The target is a response regulator from a Verrucomicrobiota bacterium.

Target sequence: MSLGKKILIVEDEPDFRVALRMRLEANGYDIIEADDGVRGLDAVRQQNPDLIILDVMLPRMNGFKVARLLKYSAKYKNVPLMMLTVMSQESDRKMGREVGADAYLTKPYQPQELLDTISTLVSRQPAFTSS

Starting minibinder sequence: SYFERVLGDFQQFQAEVTDMDKAEEWGEKFYNELLKLLKEKGASEEELEELKRVLEEFKEEVRRRRQ

The predicted pose of the binder on its target:
């Protein structure tokens, strides 16, 4: 339906953030970046992304807290949110589910799995936006 | 190392590219971003030259595939 879906990447490691952005832009997505959790929240409010990709290990506010705040919000709880992080223990994945993450992938990720997950998440919205 | 991670990410991106019409443009964009990061991290001239060689090899491969 809509080309150029807007994805927010919240990631403090600049090389990983750049690599992820390049991969997603090459696949037709528009990218917003934030390098800490607080700036991530600001970007959600200001730029209304269609999907949020969120690391856990962020300066100032960790990604589980960011996810909880977004999913507690009536305005933003329905924005798809994917955790993408090195935190790979089952307890970390359980926390991702508990805060309302719509997907949880670990670094290093398989590129096709990442892209397939993104495509699935961004395509779920069209039925509710018809006027 | 930081350089090896950066180079590995670049090479993985290159292996994933399927749109050969835009592949050189994306490769150059990625290269320029990585060059900035590596310079900020104090990469050696040898490392920067290696990154450039990897870009040029990618561009040659793209041209061969486009024929």
């Amino acid at each position: 339906m809509s080309l150029g879906k807007k994805i927010l990447i919240v990631e403090d490691e600049p090389d990983f953030r750049v690599a992820l952005r390049m991969r997603l832009e090459a696949n037709g997505y528009d990218i917003i970046e934030a390098d800490d959790g607080v700036r991530g929240l600001d970007a959600v409010r200001q730029q209304n992304p269609d999907l949020i990709i969120l690391d856990v290990m962020l300066p100032r506010m960790n990604g589980f807290k960011v996810a909880r705040l977004l999913k507690y919000s009536a305005k933003y709880k329905n924005v798809p949110l994917m955790m993408l992080t090195v935190m790979s223990q089952e307890s970390d994945r359980k926390m991702g589910r508990e805060v309302g993450a719509d997907a949880y992938l670990t670094k290093p990720y398989q590129p096709q799995e990442l892209l397939d997950t993104i495509s699935t998440l961004v395509s779920r919205q069209p039925a509710f936006t018809s006027s | 190392s930081y350089f090896e991670r950066v180079l590995g990410d670049f090479q993985q991106f290159q292996a994933e590219v399927t749109d050969m019409d835009k592949a050189e443009e994306w490769g150059e964009k990625f290269y320029n971003e990585l060059l900035k990061l590596l310079k900020e991290k104090g990469a050696s001239e040898e490392e920067l030259e290696e990154l450039k060689r990897v870009l040029e090899e990618f561009k040659e491969e793209v041209r061969r595939r486009r024929q």

All structures and binding effects described here are computed, and none has been measured.

The first design puts arginine in place of the binder's Gln12, which grazes target Arg23 and Pro111, and alanine in place of Glu16, which forms a salt bridge with that arginine and rests against that proline. It is far inferior by the score. No reliable pose emerges, plausibly because an acid is lost and a positive charge added beside target Arg23.

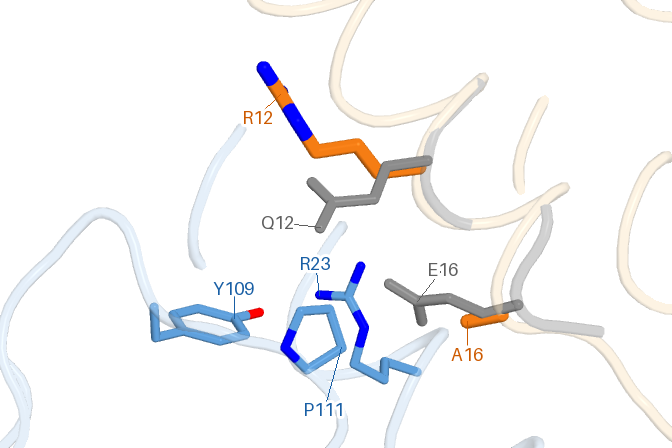
Arginine 12 and alanine 16 overlaid on the parent pose near target Arg23 and Pro111, with old side chains gray, new ones orange and target residues blue. Only one of the repeated predictions is pictured each time, with dashes for its possible hydrogen bonds; the text counts only contacts that most of the models share.

Next, histidine goes in place of Asp9, which sits against target Ala19 and near Asp15, and methionine in place of Phe30, which covers target Val18, Ala19 and Met22. The modelled interface improves, and this becomes the parent sequence. His9 hydrogen-bonds to target Asp15 and also contacts Phe16 and Ala19, while Met30 retains target Ala19 and Met22. Relieving repulsion between two acids probably helps, though neither mutation is tested alone.

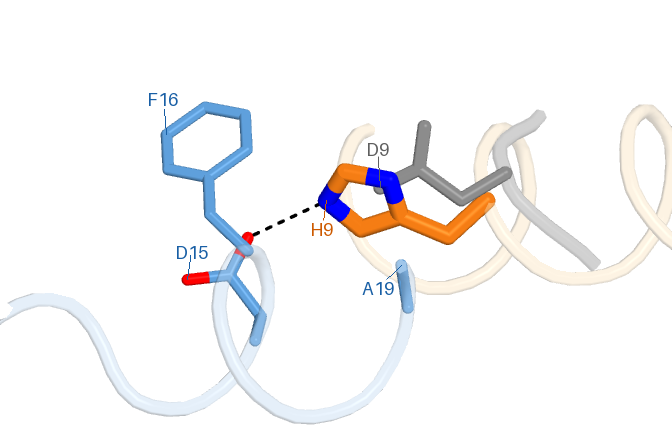
Histidine in place of Asp9, with target Asp15, Phe16 and Ala19.

The third design has leucine in place of His9, the partner of target Asp15; lysine in place of Gln11, which has no stable contact; and isoleucine in place of Trp26, which now lies over target Met22, Glu25 and Ala26. It is predicted to bind much more weakly, with no dependable pose. Leucine's inability to form histidine's hydrogen bond may contribute.

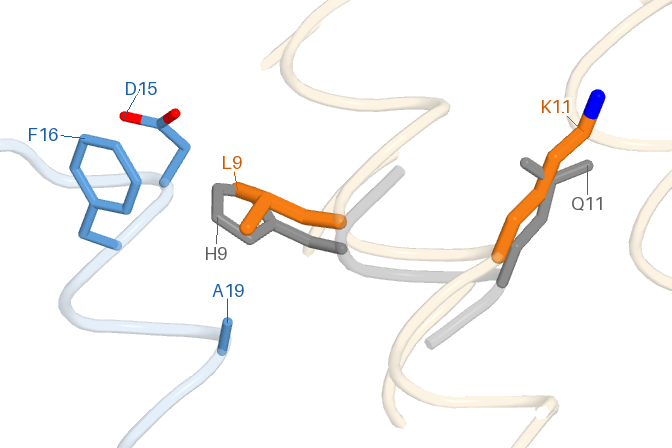
Leucine 9 and lysine 11, with target Asp15, Phe16 and Ala19.

Binder Arg5 forms salt bridges with target Glu13 and Asp15 and touches Phe16. Histidine in place of Arg5, with arginine in place of the neighboring His9, makes the modelled interface deteriorate sharply. The binder cannot be placed reliably, suggesting that these acids need more than a positive charge somewhere nearby.

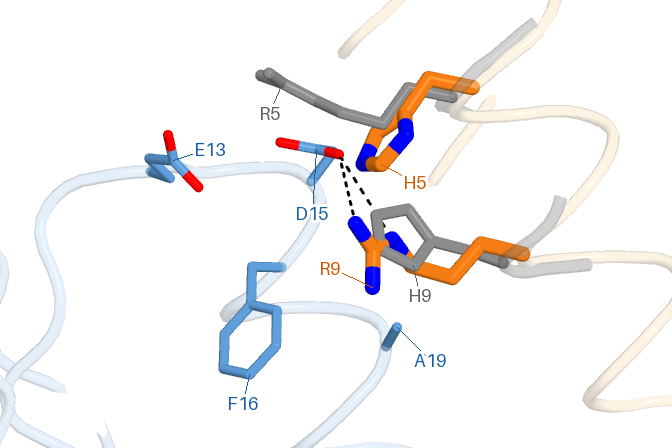
Histidine 5 and arginine 9, with target Glu13, Asp15 and Phe16.

Another design puts tryptophan in place of the salt-bridging Arg5, glutamate in place of the peripheral Gln12, and leucine in place of Met30, which meets target Ala19 and Met22. By the score it is greatly inferior. Its pose is uncertain, but tryptophan cannot offer the target's acids a countercharge, a likely cost.

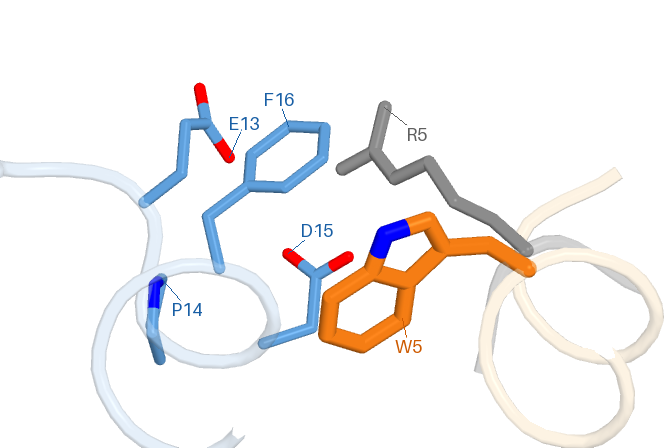
Tryptophan in place of Arg5, overlaid on the parent pose near target Glu13 and Asp15.

The sixth design combines alanine in place of Tyr2, which leans on target Asp15, with histidine in place of Arg5 and tryptophan in place of Glu16, both salt-bridge positions. Predicted binding is much weaker. Trp16 nestles against target Arg23, Tyr109, Pro111, Leu114 and Leu115 and makes a backbone hydrogen bond with Asn27, but Ala2 loses steady contact and His5 only brushes target Asp15. The new packing apparently cannot repay the lost interactions.

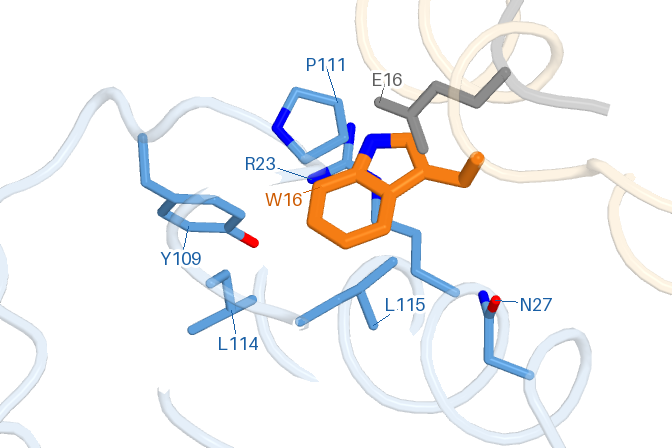
Tryptophan in place of Glu16, with target Arg23, Tyr109 and Pro111.

Histidine in place of Arg5 returns, with valine in place of Glu16 and glutamine in place of Phe13, whose ring contacts target Met22, Arg23 and Ala26. The modelled interface deteriorates severely. No convincing pose remains, perhaps because salt bridges and central nonpolar packing are removed together.

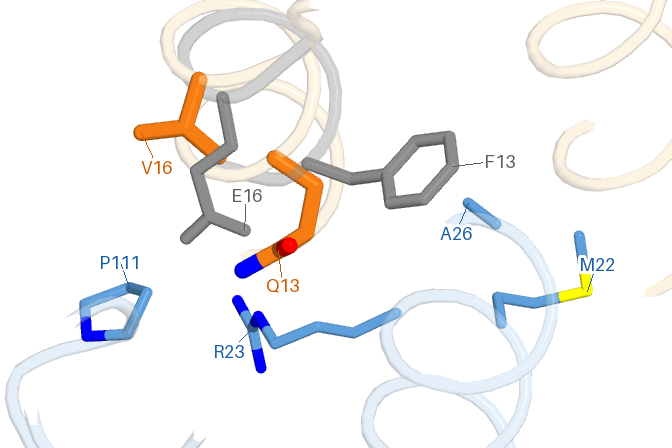
Glutamine 13 and valine 16, overlaid on the parent pose near target Met22 and Arg23.

The eighth design has glutamate in place of His9, beside target Asp15, and glutamine in place of both Lys29 and Met30, which touch target Met22. It scores as far inferior to the parent sequence. Its contacts are unresolved, but Glu9 could restore repulsion between acids, and glutamine is rather polar for covering methionine.

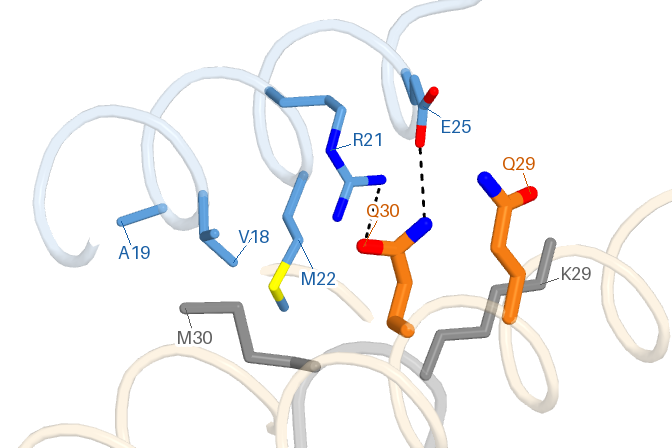
Glutamines 29 and 30, with target Val18, Ala19 and Met22.

Those two contacts with target Met22 change again, with tyrosine in place of Lys29 and glutamate in place of Met30. Valine also goes in place of Glu33, which touches target Val18 and pairs with Arg21. This design is predicted to bind more weakly. It adopts a different pose: Tyr29 spans target Asp15, Val18, Ala19 and Met22, Glu30 pairs with target Arg23, and Val33 meets target Asp15 and Phe16. A charge at position 30 may suit the original nonpolar patch poorly.

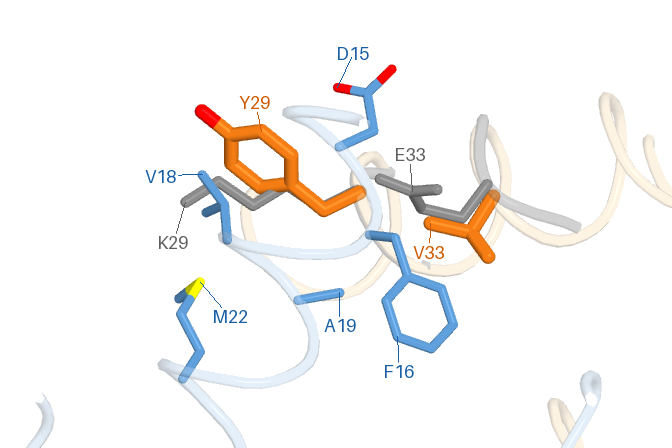
Tyrosine 29 and valine 33 near target Asp15, Phe16 and Met22, with the parent overlaid on the new pose.

The tenth design has alanine in place of Phe13, proline in place of Glu16 and lysine in place of Glu33, whose respective target partners include Met22, Arg23 and Arg21. The score marks it as greatly inferior. No pose is trustworthy; proline may disrupt the first helix, and lysine may repel target Arg21.

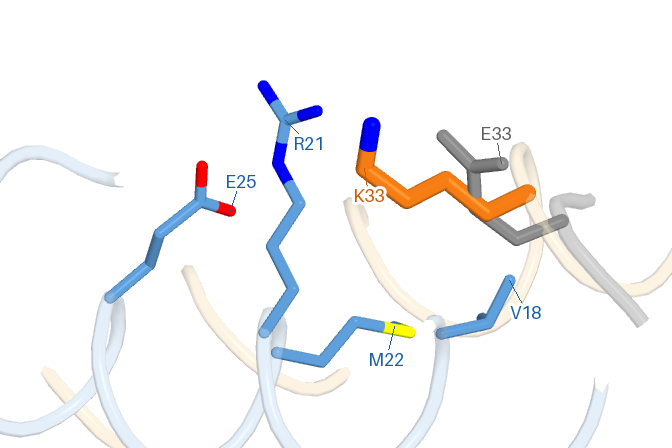
Lysine in place of Glu33, with target Val18 and Arg21.

Glutamine in place of Glu16, the partner of target Arg23, comes next, with phenylalanine in place of both Lys29, on target Met22, and Leu34, which skims target Val18. Much weaker binding is predicted, and the pose is unsettled. Losing the salt bridge is one possible cause, and crowding by two new rings another.

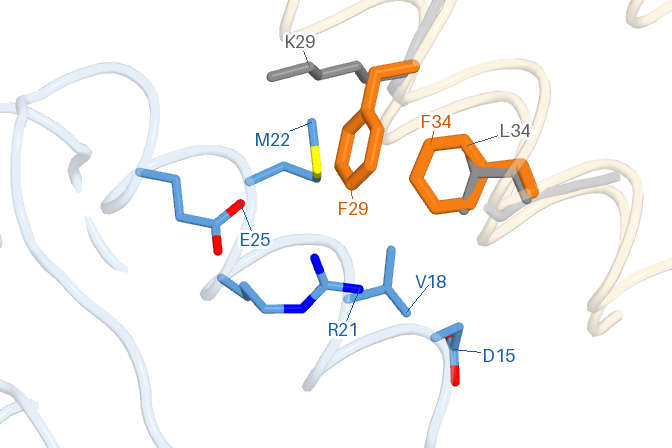
Phenylalanines 29 and 34, overlaid on the parent pose near target Val18 and Met22.

The twelfth design puts phenylalanine in place of Tyr2, on target Asp15; isoleucine in place of Trp26, on target Met22, Glu25 and Ala26; and arginine in place of the noncontacting Gln67. The modelled interface deteriorates greatly. Phe2 keeps its contact, but Ile26 reaches only target Ala26, and binder Phe13 loses target Met22 and Arg23. Thinner coverage of that methionine may outweigh new packing by binder Gln12 and Glu16.

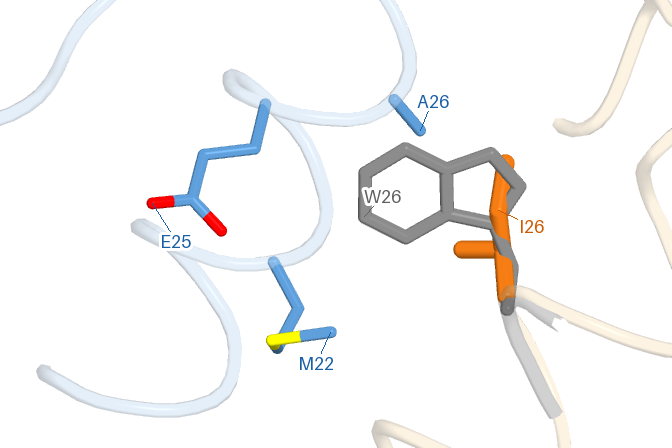
Isoleucine in place of Trp26, with target Met22, Glu25 and Ala26.

Isoleucine then goes in place of Val17 in a loop, with arginine in place of Glu50 and lysine in place of Arg66 in the third helix. None of the old residues steadily touches the target. The design is superior by the score and becomes the parent sequence. The new residues make no stable target contacts either, so contacts do not explain the gain.

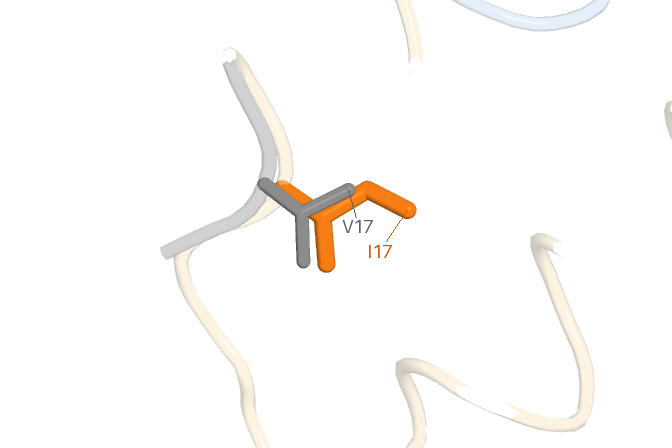
Isoleucine in place of Val17, with no target residue close enough to draw.

The fourteenth design has isoleucine in place of Arg5 and aspartate in place of Glu16, at the first helix's salt bridges, plus asparagine in place of Leu37, which covers target Pro14, Asp15 and Val18. It is expected to bind far more weakly. Without a credible pose, lost charge, a shorter acid and reduced nonpolar packing all remain possible causes.

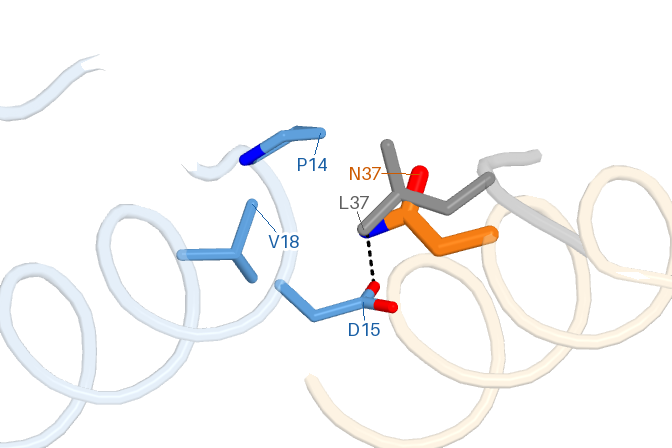
Asparagine in place of Leu37, with target Pro14, Asp15 and Val18.

Arginine in place of the noncontacting Gln14 is next paired with leucine in place of Trp26, over target Met22, Glu25 and Ala26. The modelled interface deteriorates. Leu26 only grazes the target, and binder Phe13 loses target Met22, Arg23 and Ala26. Binder Lys29 pairs with target Glu25 but also approaches the like-charged Arg21. Looser central packing is a plausible reason.

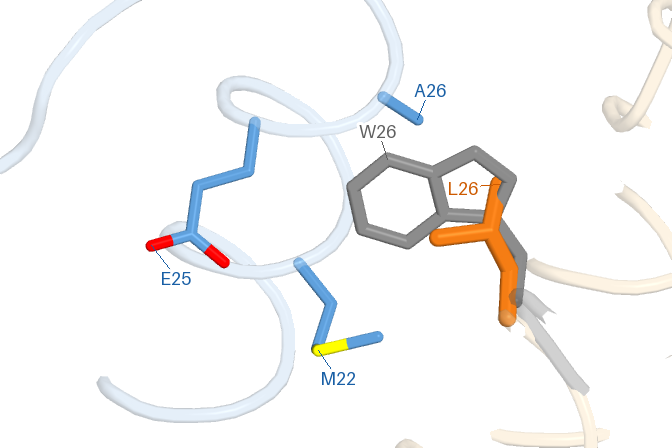
Leucine in place of Trp26, with target Met22, Glu25 and Ala26.

Leucine in place of Trp26 is also tried with tyrosine in place of Leu55 and alanine in place of Glu60, two third-helix residues without steady target contacts. This design is predicted to bind more tightly and becomes the parent sequence. Here Leu26 holds all of tryptophan's partners, binder Lys22 hydrogen-bonds to the backbone of target Ala26, and binder Leu34 takes over target Val18 from Leu37. Phe13 loses target Arg23 and Ala26 but keeps Met22. Leucine's effect seems to depend on the accompanying mutations, so it cannot take the credit alone.

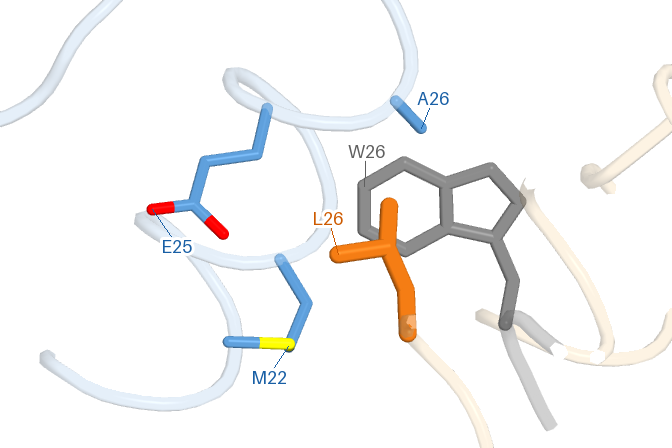
Leucine in place of Trp26, beside target Met22, Glu25 and Ala26.

The seventeenth design puts asparagine in place of His9, which hydrogen-bonds to target Asp15 and lies against Phe16 and Ala19; tryptophan in place of Gln12, which skims target Arg23 and Pro111; and aspartate in place of Glu33, which meets target Val18 and pairs with Arg21. It is far inferior by the score. No pose can be trusted, but asparagine may pack less well than histidine's ring, tryptophan may crowd the edge of the site, and the shorter acid may fail to reach target Arg21.

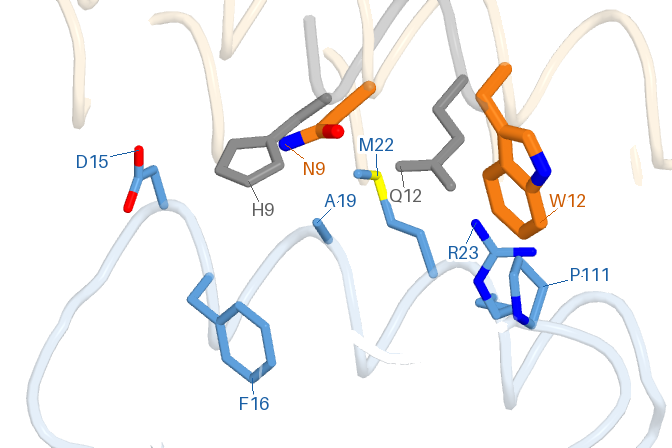
Asparagine 9 and tryptophan 12, with target Asp15, Phe16, Ala19, Arg23 and Pro111.

The best design overall is the sixteenth, whose mutations give the binder His9, Ile17, Leu26, Met30, Arg50, Tyr55, Ala60 and Lys66. It is far superior to the start by the score, and its interface is modelled with confidence.

Final sequence: SYFERVLGHFQQFQAEITDMDKAEELGEKMYNELLKLLKEKGASEEELERLKRVYEEFKAEVRRRKQ

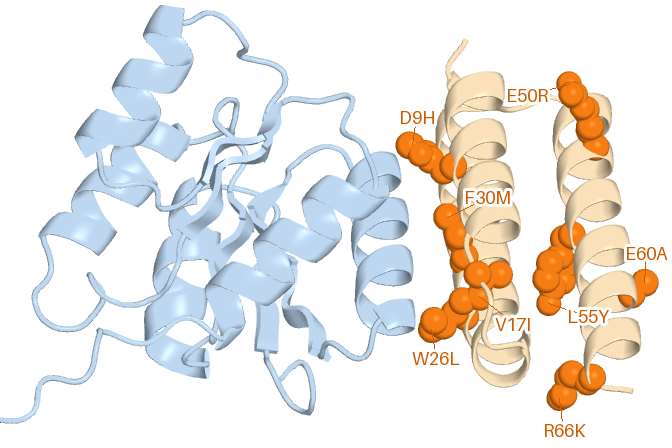
The final complex, with the target pale blue, the binder pale orange and side chains that differ from the start as orange spheres.

The predictions favor a binder that covers target Val18, Ala19, Met22 and Ala26 with nonpolar side chains, here Phe13, Leu26, Met30 and Leu34, while Tyr2 and Leu37 rest near target Asp15. Contact between Phe13 and target Met22 appears worth preserving. Around this center they favor complementary polar groups: Arg5 for target Glu13 and Asp15, His9 for target Asp15, Glu16 for target Arg23, and Glu33 for target Arg21.

They disfavor an acid at binder position 9, polar replacements at 13, 30 or 37, and trading salt bridges for bulk. Every design that changes Arg5, Glu16 or Glu33 is inferior by the score, although mutations always come in groups, so each preference remains an inference.